# Mutating a minibinder against a bacterial acyltransferase

The target is a bacterial acyltransferase, with the sequence: MNSVTIESDILLAVFVHITDHSHEYRKVGLPIRIQSVFSKGPVVIKKGAWLAFGCHVLSGVTVGEYSVVAANSVVTKDVPPYSVVAGNPAHIVSAYDFEEKCWKRVEKSAKG

The starting binder has the sequence: GAHIEELTVLEQERFKDGSVKITLRIKMSDGDEFVTPPFFIPKGRATTRTTDKNGNSVIFEYDKKKETLTVRDANQ

This is the structural model for those sequences.
Amino acid sequence: MNSVTIESDILLAVFVHITDHSHEYRKVGLPIRIQSVFSKGPVVIKKGAWLAFGCHVLSGVTVGEYSVVAANSVVTKDVPPYSVVAGNPAHIVSAYDFEEKCWKRVEKSAKG
Amino acid sequence: GAHIEELTVLEQERFKDGSVKITLRIKMSDGDEFVTPPFFIPKGRATTRTTDKNGNSVIFEYDKKKETLTVRDANQ
């Protein structure tokens, strides 16, 4: 990744890892170690996000404003604003409902 | 040129005046790694350059208007 951008009011816990390292593995008949290493682009951490202890964010990800990445999660896709993600790979576990003005659990992952 | 391969937060401390001290470990794609000097935001420098032993530069830029910190390579 050529850049990591960190906006205001962000809480980054210790041992947060932001990495763009990925080996290409899909070329059958070649050892993975000789396949190319590539980056999926810059990482952007939007204002007010909280990245908890030991989480990993892969290259090309935008972590949305006022979102939460739970401890030890591995974020492979963009995190929507006002959402909590967890797991490896991370998925949305709750989101803020602006009409009801409260956080709601997401029992089924949102599509996409 | 070499790119940022991994950025790890080693230390982060928030002060009552709203400033933040951050220490990072940077791993470059050429296998070098180094620990940054502590950065103090927004009370610190607007831009700081750190060069690894192979001449690759990592730039820390603070945009006071947007209140954003960008960590980027300066090669190519």

All structures and binding outcomes described here are computational predictions, and none has been measured.

## E6S+I22Y

The variant E6S+I22Y comes out ahead of the starting design in the prediction. In the binder's first strand, S6 keeps the glutamate's contact with target T19 but gives up its hydrogen bond to H17. In the second strand, where I22 made no lasting contact, Y22 lies against target L12 and hydrogen-bonds to its backbone. Binder V9 also gains target A13 and V14, while binder T8 loses F15 and binder R14 loses its bond to the I10 backbone.

Tyrosine plausibly suits this target loop because it offers both a ring for the leucine and a hydroxyl for the backbone, although this variant cannot separate the two mutations. Both enter the reference, the best design so far, on which each new variant is built.

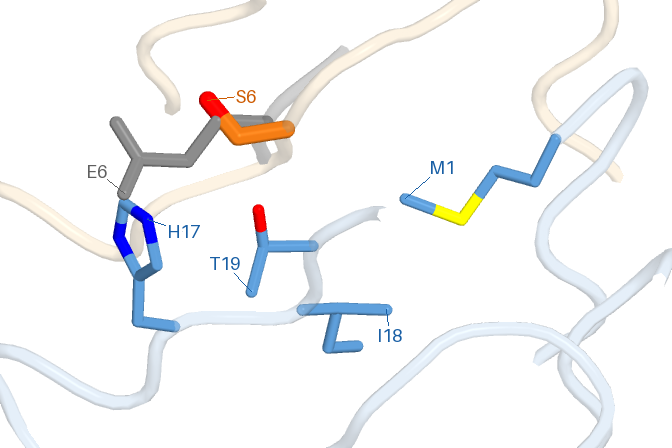
E6S is shown with the old side chain in gray, the new one in orange, and target M1, H17, I18 and T19 in blue. Here and below, any dashes link polar atoms that lie close in one sampled model; the text counts only contacts that most of the models share.

## Y22I+D73A

With Y22I+D73A, computed binding goes down. Isoleucine forfeits both interactions with target L12, and binder V9 no longer touches A13 or V14. In the binder's sixth strand, A73 keeps the backbone hydrogen bond to target N2 but lacks the aspartate's packing against it. Binder E5 also loses a backbone bond to target T19. Either mutation could be responsible, and neither is kept.

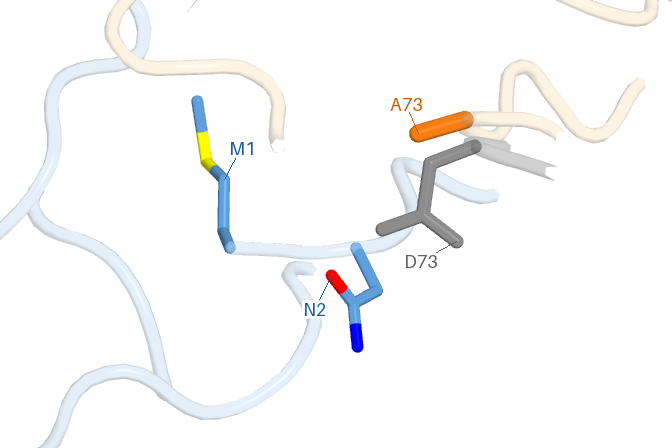
D73A is seen beside target M1 and N2.

## P37K

P37K scores above the reference. Neither the proline nor the lysine in this binder loop makes a persistent contact with the target, and the only change at the interface is the loss of a hydrogen bond from binder H3 to target D20. The contacts therefore do not explain the gain, which might reflect loop flexibility or overall charge. K37 is carried forward.

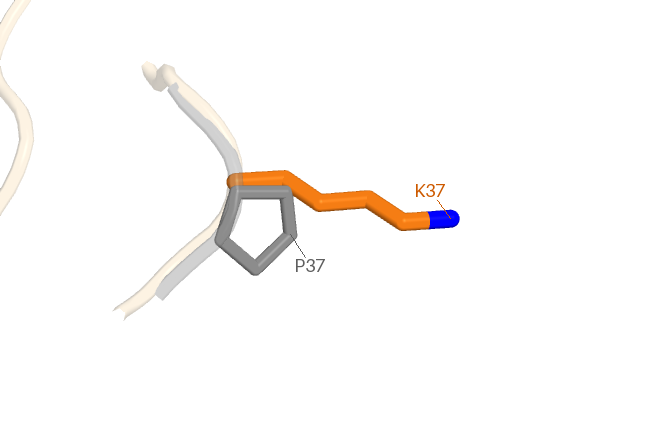
P37K is shown with no target residue near enough to draw.

## I4A

I4A falls far behind in the prediction. I4, in the loop leading into the binder's first strand, rests against target M1 and shares a backbone hydrogen bond with it. Alanine still touches M1, but that bond disappears, as does the one between binder D73 and target N2. New contacts from binder E5 to target H21 and binder T8 to target F15 do not compensate. The larger, branched side chain may help hold the target's N-terminus where both backbone bonds can form. I4 stays.

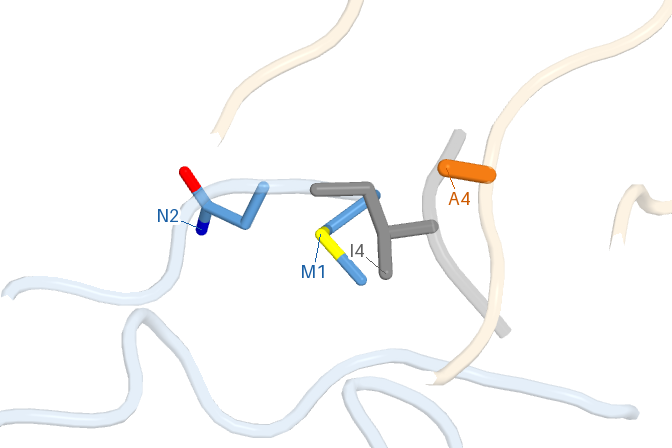
I4A appears next to target M1 and N2.

## E5H

E5H is superior by the score. At the start of the binder's first strand, histidine preserves the glutamate's backbone pairing with target D20 and adds a backbone hydrogen bond to T19. Glutamate made that bond in an earlier reference too, so it is probably not the whole explanation. A reasonable inference is that a largely neutral side chain sits more comfortably than an acid beside the target's aspartate. H5 joins the reference.

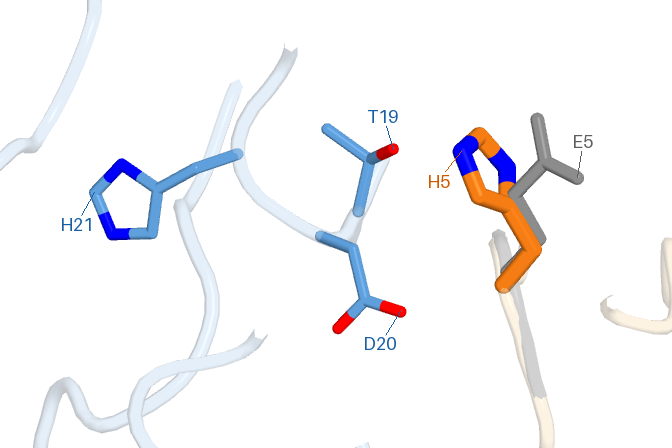
E5H is drawn with target T19, D20 and H21.

## I4M+T23I

The pair I4M+T23I scores below the reference. M4 retains the backbone bond to target M1, but its side chain now lies against S3 instead of M1. Position 23, in the binder's second strand, stays clear of the target as either threonine or isoleucine. Trading a methionine neighbor for a small polar one may be unfavorable, though an effect of T23I on the fold cannot be excluded. Both mutations are dropped.

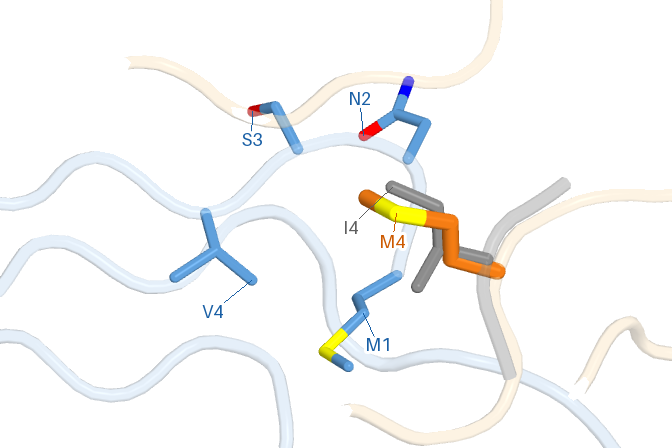
I4M is shown among target M1, N2, S3 and V4.

## T8E

Computed binding goes down with T8E. In the binder's first strand, both residues touch target H17 and hydrogen-bond to it. The differences lie elsewhere: binder V20 loses target L11, and binder E67 no longer rests against target S8, though it also leaves the like-charged target D9. Threonine branches at its beta carbon and favors strand geometry, so it may support the pairing better than glutamate. The reference keeps T8.

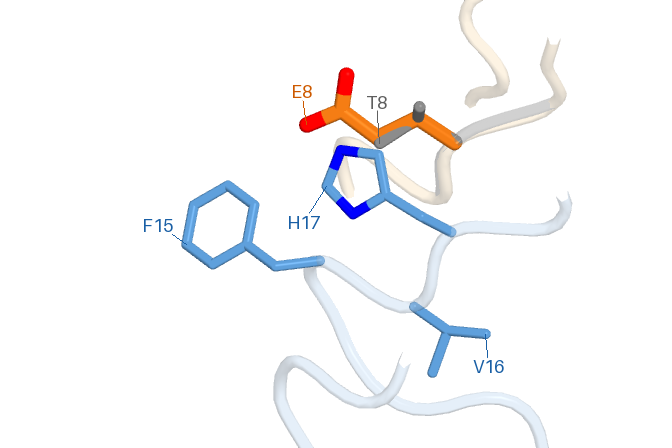
T8E is pictured with target F15, V16 and H17.

## I41Y+F60L

I41Y+F60L is inferior by the score. I41, in a binder loop, only grazes target I6, and tyrosine makes no lasting contact in its place. Position 60, in the fifth strand, does not engage the target before or after. Binder V20 again loses target L11. These small changes explain little, and altered packing within the binder is one possibility. Neither mutation is retained.

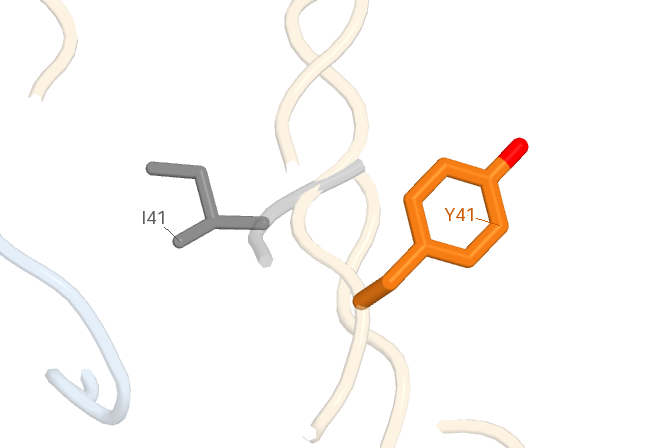
I41Y is shown with the old binder overlaid on the new pose and no target residue within drawing range.

## P42G+G44Y

The prediction puts P42G+G44Y ahead. Both positions lie in a binder loop and make no sustained target contact in either form. Binder E67 is no longer close to target D9, which may ease repulsion, while binder L69 loses its packing against target I6. Moving a glycine and removing a proline could reshape the loop, but the contacts give no clear cause, and neither mutation can be credited alone. Both pass into the reference.

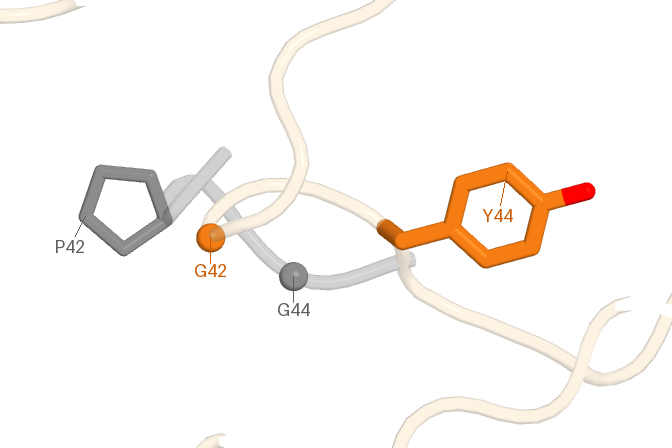
P42G and G44Y are shown with no target residue close enough to include.

## Y22I

Y22I on its own comes out behind in the prediction. The hydrogen bond to the backbone of target L12 and the packing against that residue both vanish. Binder V9 also loses target A13, and binder V20 loses L11. This variant isolates a position previously changed only in pairs, and it supports the idea that tyrosine's reach and hydroxyl secure the target loop in a way that isoleucine cannot. Y22 remains.

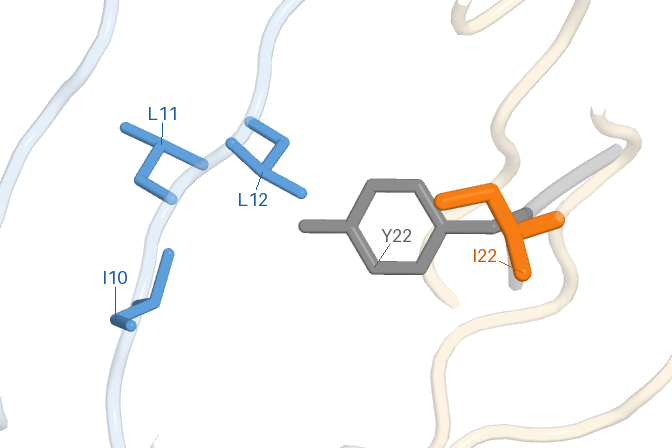
Y22I is seen alongside target I10, L11 and L12.

## T50E

T50E scores about level with the reference. This position in the binder's fourth strand has no persistent target contact with either side chain, and the interface is unchanged. An added negative charge appears to be tolerated here, but it brings no advantage and is not adopted.

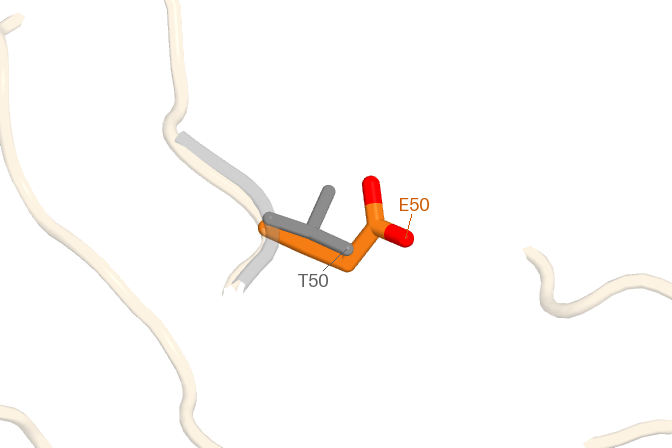
T50E is pictured with no target residue near enough to appear.

## V9W

With V9W, computed binding drops. Valine in the binder's first strand nestles among target L12, A13, V14 and V16, while its backbone pairs with F15 and V16. Tryptophan keeps the pairing and the contacts with L12 and V16, but exchanges A13 and V14 for I6 and I18. Binder L7 loses target I18, and binder H3 loses target M1 and D20, although binder T8 gains F15.

The large ring seems to intrude on space that L7 already uses, so more hydrophobic bulk need not mean a better fit. V9 is retained.

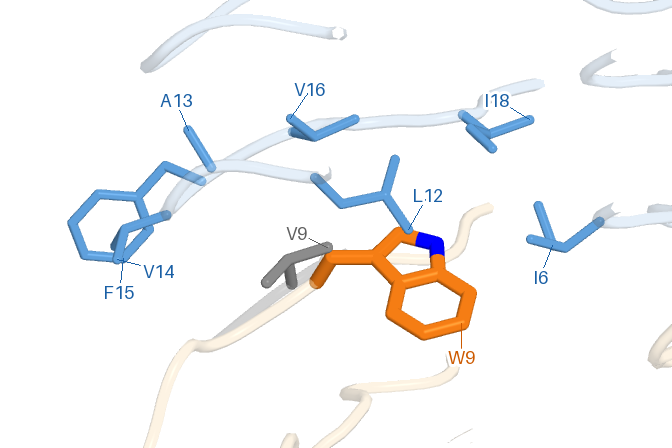
V9W is surrounded by target I6, L12, A13, V14, F15, V16 and I18.

## H5E+R45D

H5E+R45D scores far below the reference. E5 keeps the backbone pairing with target D20 but loses the bond to T19, and binder loop position 45 remains out of contact. Nearby, binder H3 loses target M1 and D20, and binder I4 loses its backbone bond to M1. A hydrogen bond from binder E67 to target S8 and renewed packing of binder L69 against target I6 do not make up for this.

Both mutations make the binder more negative, and one returns an acid to the vicinity of D20. Repulsion is a plausible cause, but their shares are unknown. Both are discarded.

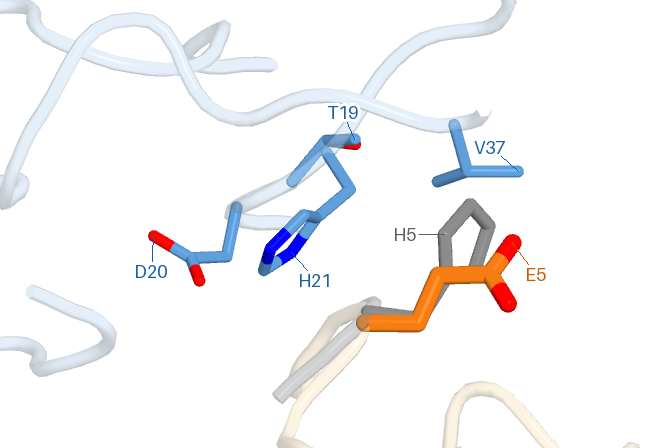
H5E is shown near target T19, D20, H21 and V37.

## I4Y

I4Y is inferior by the score. Tyrosine gives up both the packing and the backbone bond with target M1, and lies against target H21 and V37 instead. Binder H3 loses target M1 and D20, and binder H5 loses its bond to T19, while binder D73 picks up M1. As alanine was also unfavorable, the site seems to call for a particular size and shape, with isoleucine the best fit tried. The reference is unchanged.

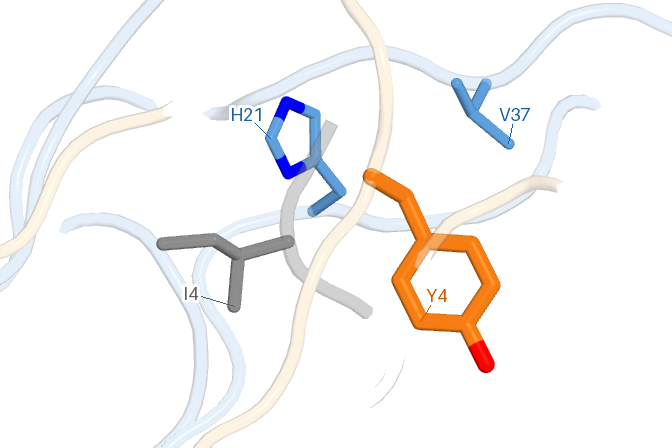
I4Y is drawn with target H21 and V37, with the old binder superimposed on the new pose.

## L7M

Computed binding falls sharply with L7M. Leucine in the binder's first strand spans target V4 and I18. Methionine keeps V4 and the backbone bond to I18, but no longer packs against I18. Binder H3 loses target M1 and binder H5 loses its bond to T19, while binder T68 and T70 gain contacts with target T5. Leucine's forked end probably fills the space between two target strands better than a flexible, unbranched chain does. L7 stays.

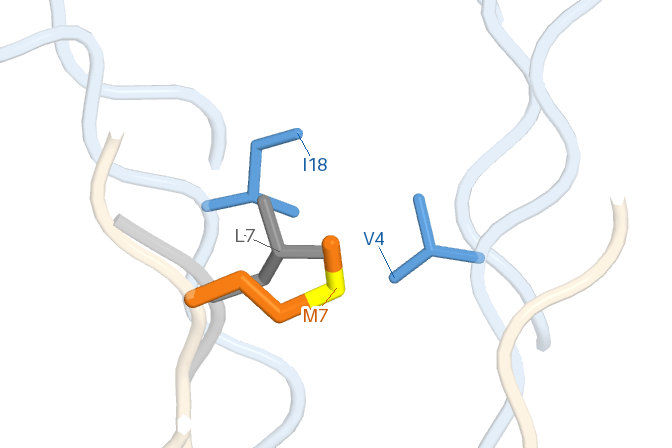
L7M appears with target V4 and I18.

## I4M+H5E

I4M+H5E comes out behind in the prediction. M4 again shifts its side chain from target M1 to S3 while keeping the backbone bond to M1. E5 preserves both of histidine's backbone bonds, to target T19 and D20, so any cost at this position more likely comes from the side chain and its charge. The result agrees with the earlier preferences for I4 and H5 without separating them, and both are retained.

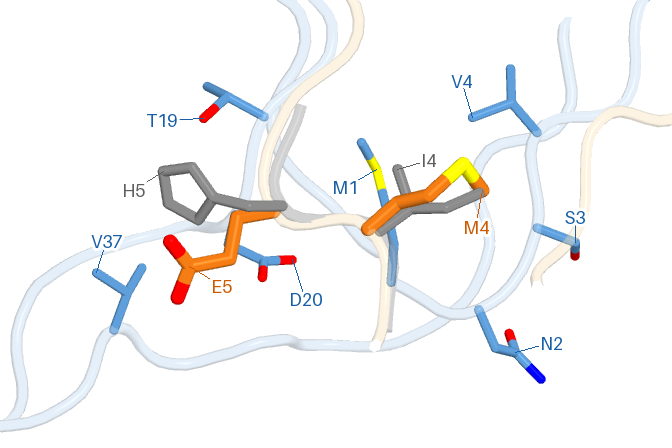
H5E and I4M are shown with target M1, N2, S3, V4, T19, D20 and V37.

## E67Y

E67Y scores below the reference. In the binder's sixth strand, tyrosine rests against target S8 and pairs with its backbone, just as glutamate does. The contacts offer no explanation, although the ring may gain little beside a small polar residue. E67 is kept.

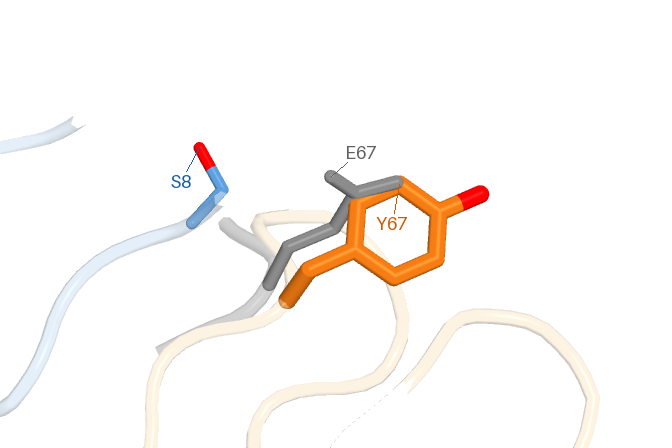
E67Y is seen next to target S8.

## The final design

The best design overall carries E5H+E6S+I22Y+P37K+P42G+G44Y. It scores far above the starting binder, and its interface is predicted with confidence.

Its sequence is: GAHIHSLTVLEQERFKDGSVKYTLRIKMSDGDEFVTKPFFIGKYRATTRTTDKNGNSVIFEYDKKKETLTVRDANQ

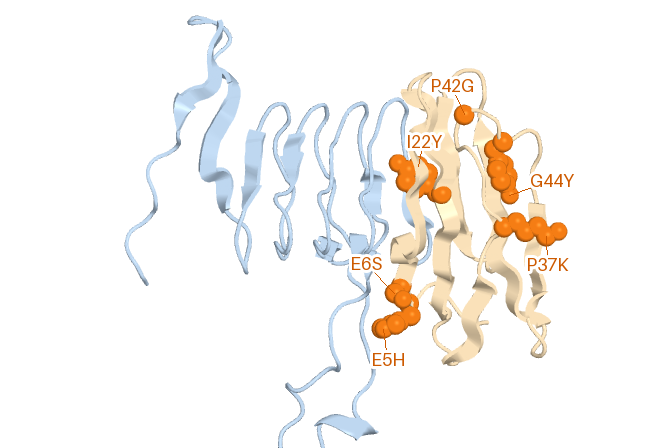
The whole final complex is shown with the target in pale blue, the binder in pale orange, and the side chains that differ from the start as orange spheres.

## What the target wants from a binder

The predictions favor a binder that pairs its backbone with two stretches of the target. Binder H5, L7 and V9 run along target F15 to D20, while binder E67, L69, V71 and D73 pair with target S8, I6, V4 and N2, respectively.

The favored hydrophobic side chains are aliphatic and branched: isoleucine at binder position 4 against target M1, leucine at 7 across target V4 and I18, and valine at 9 among target L12, A13, V14 and V16. Tyrosine is preferred at 22, where it both touches target L12 and bonds to its backbone. Among the polar positions, histidine is preferred to glutamate at 5, threonine to glutamate at 8, and glutamate to tyrosine at 67. Serine is accepted at 6, though it was never tested alone.

The changes to avoid, by these predictions, are above all alanine at 4 and methionine at 7, followed by aromatic bulk at 4 or 9. Added negative charge is suspect near target D20 and H17, yet tolerated at binder position 50. Binder loops outside the interface also deserve attention, since K37 and the pair G42 and Y44 raise computed binding for reasons the contacts leave unexplained.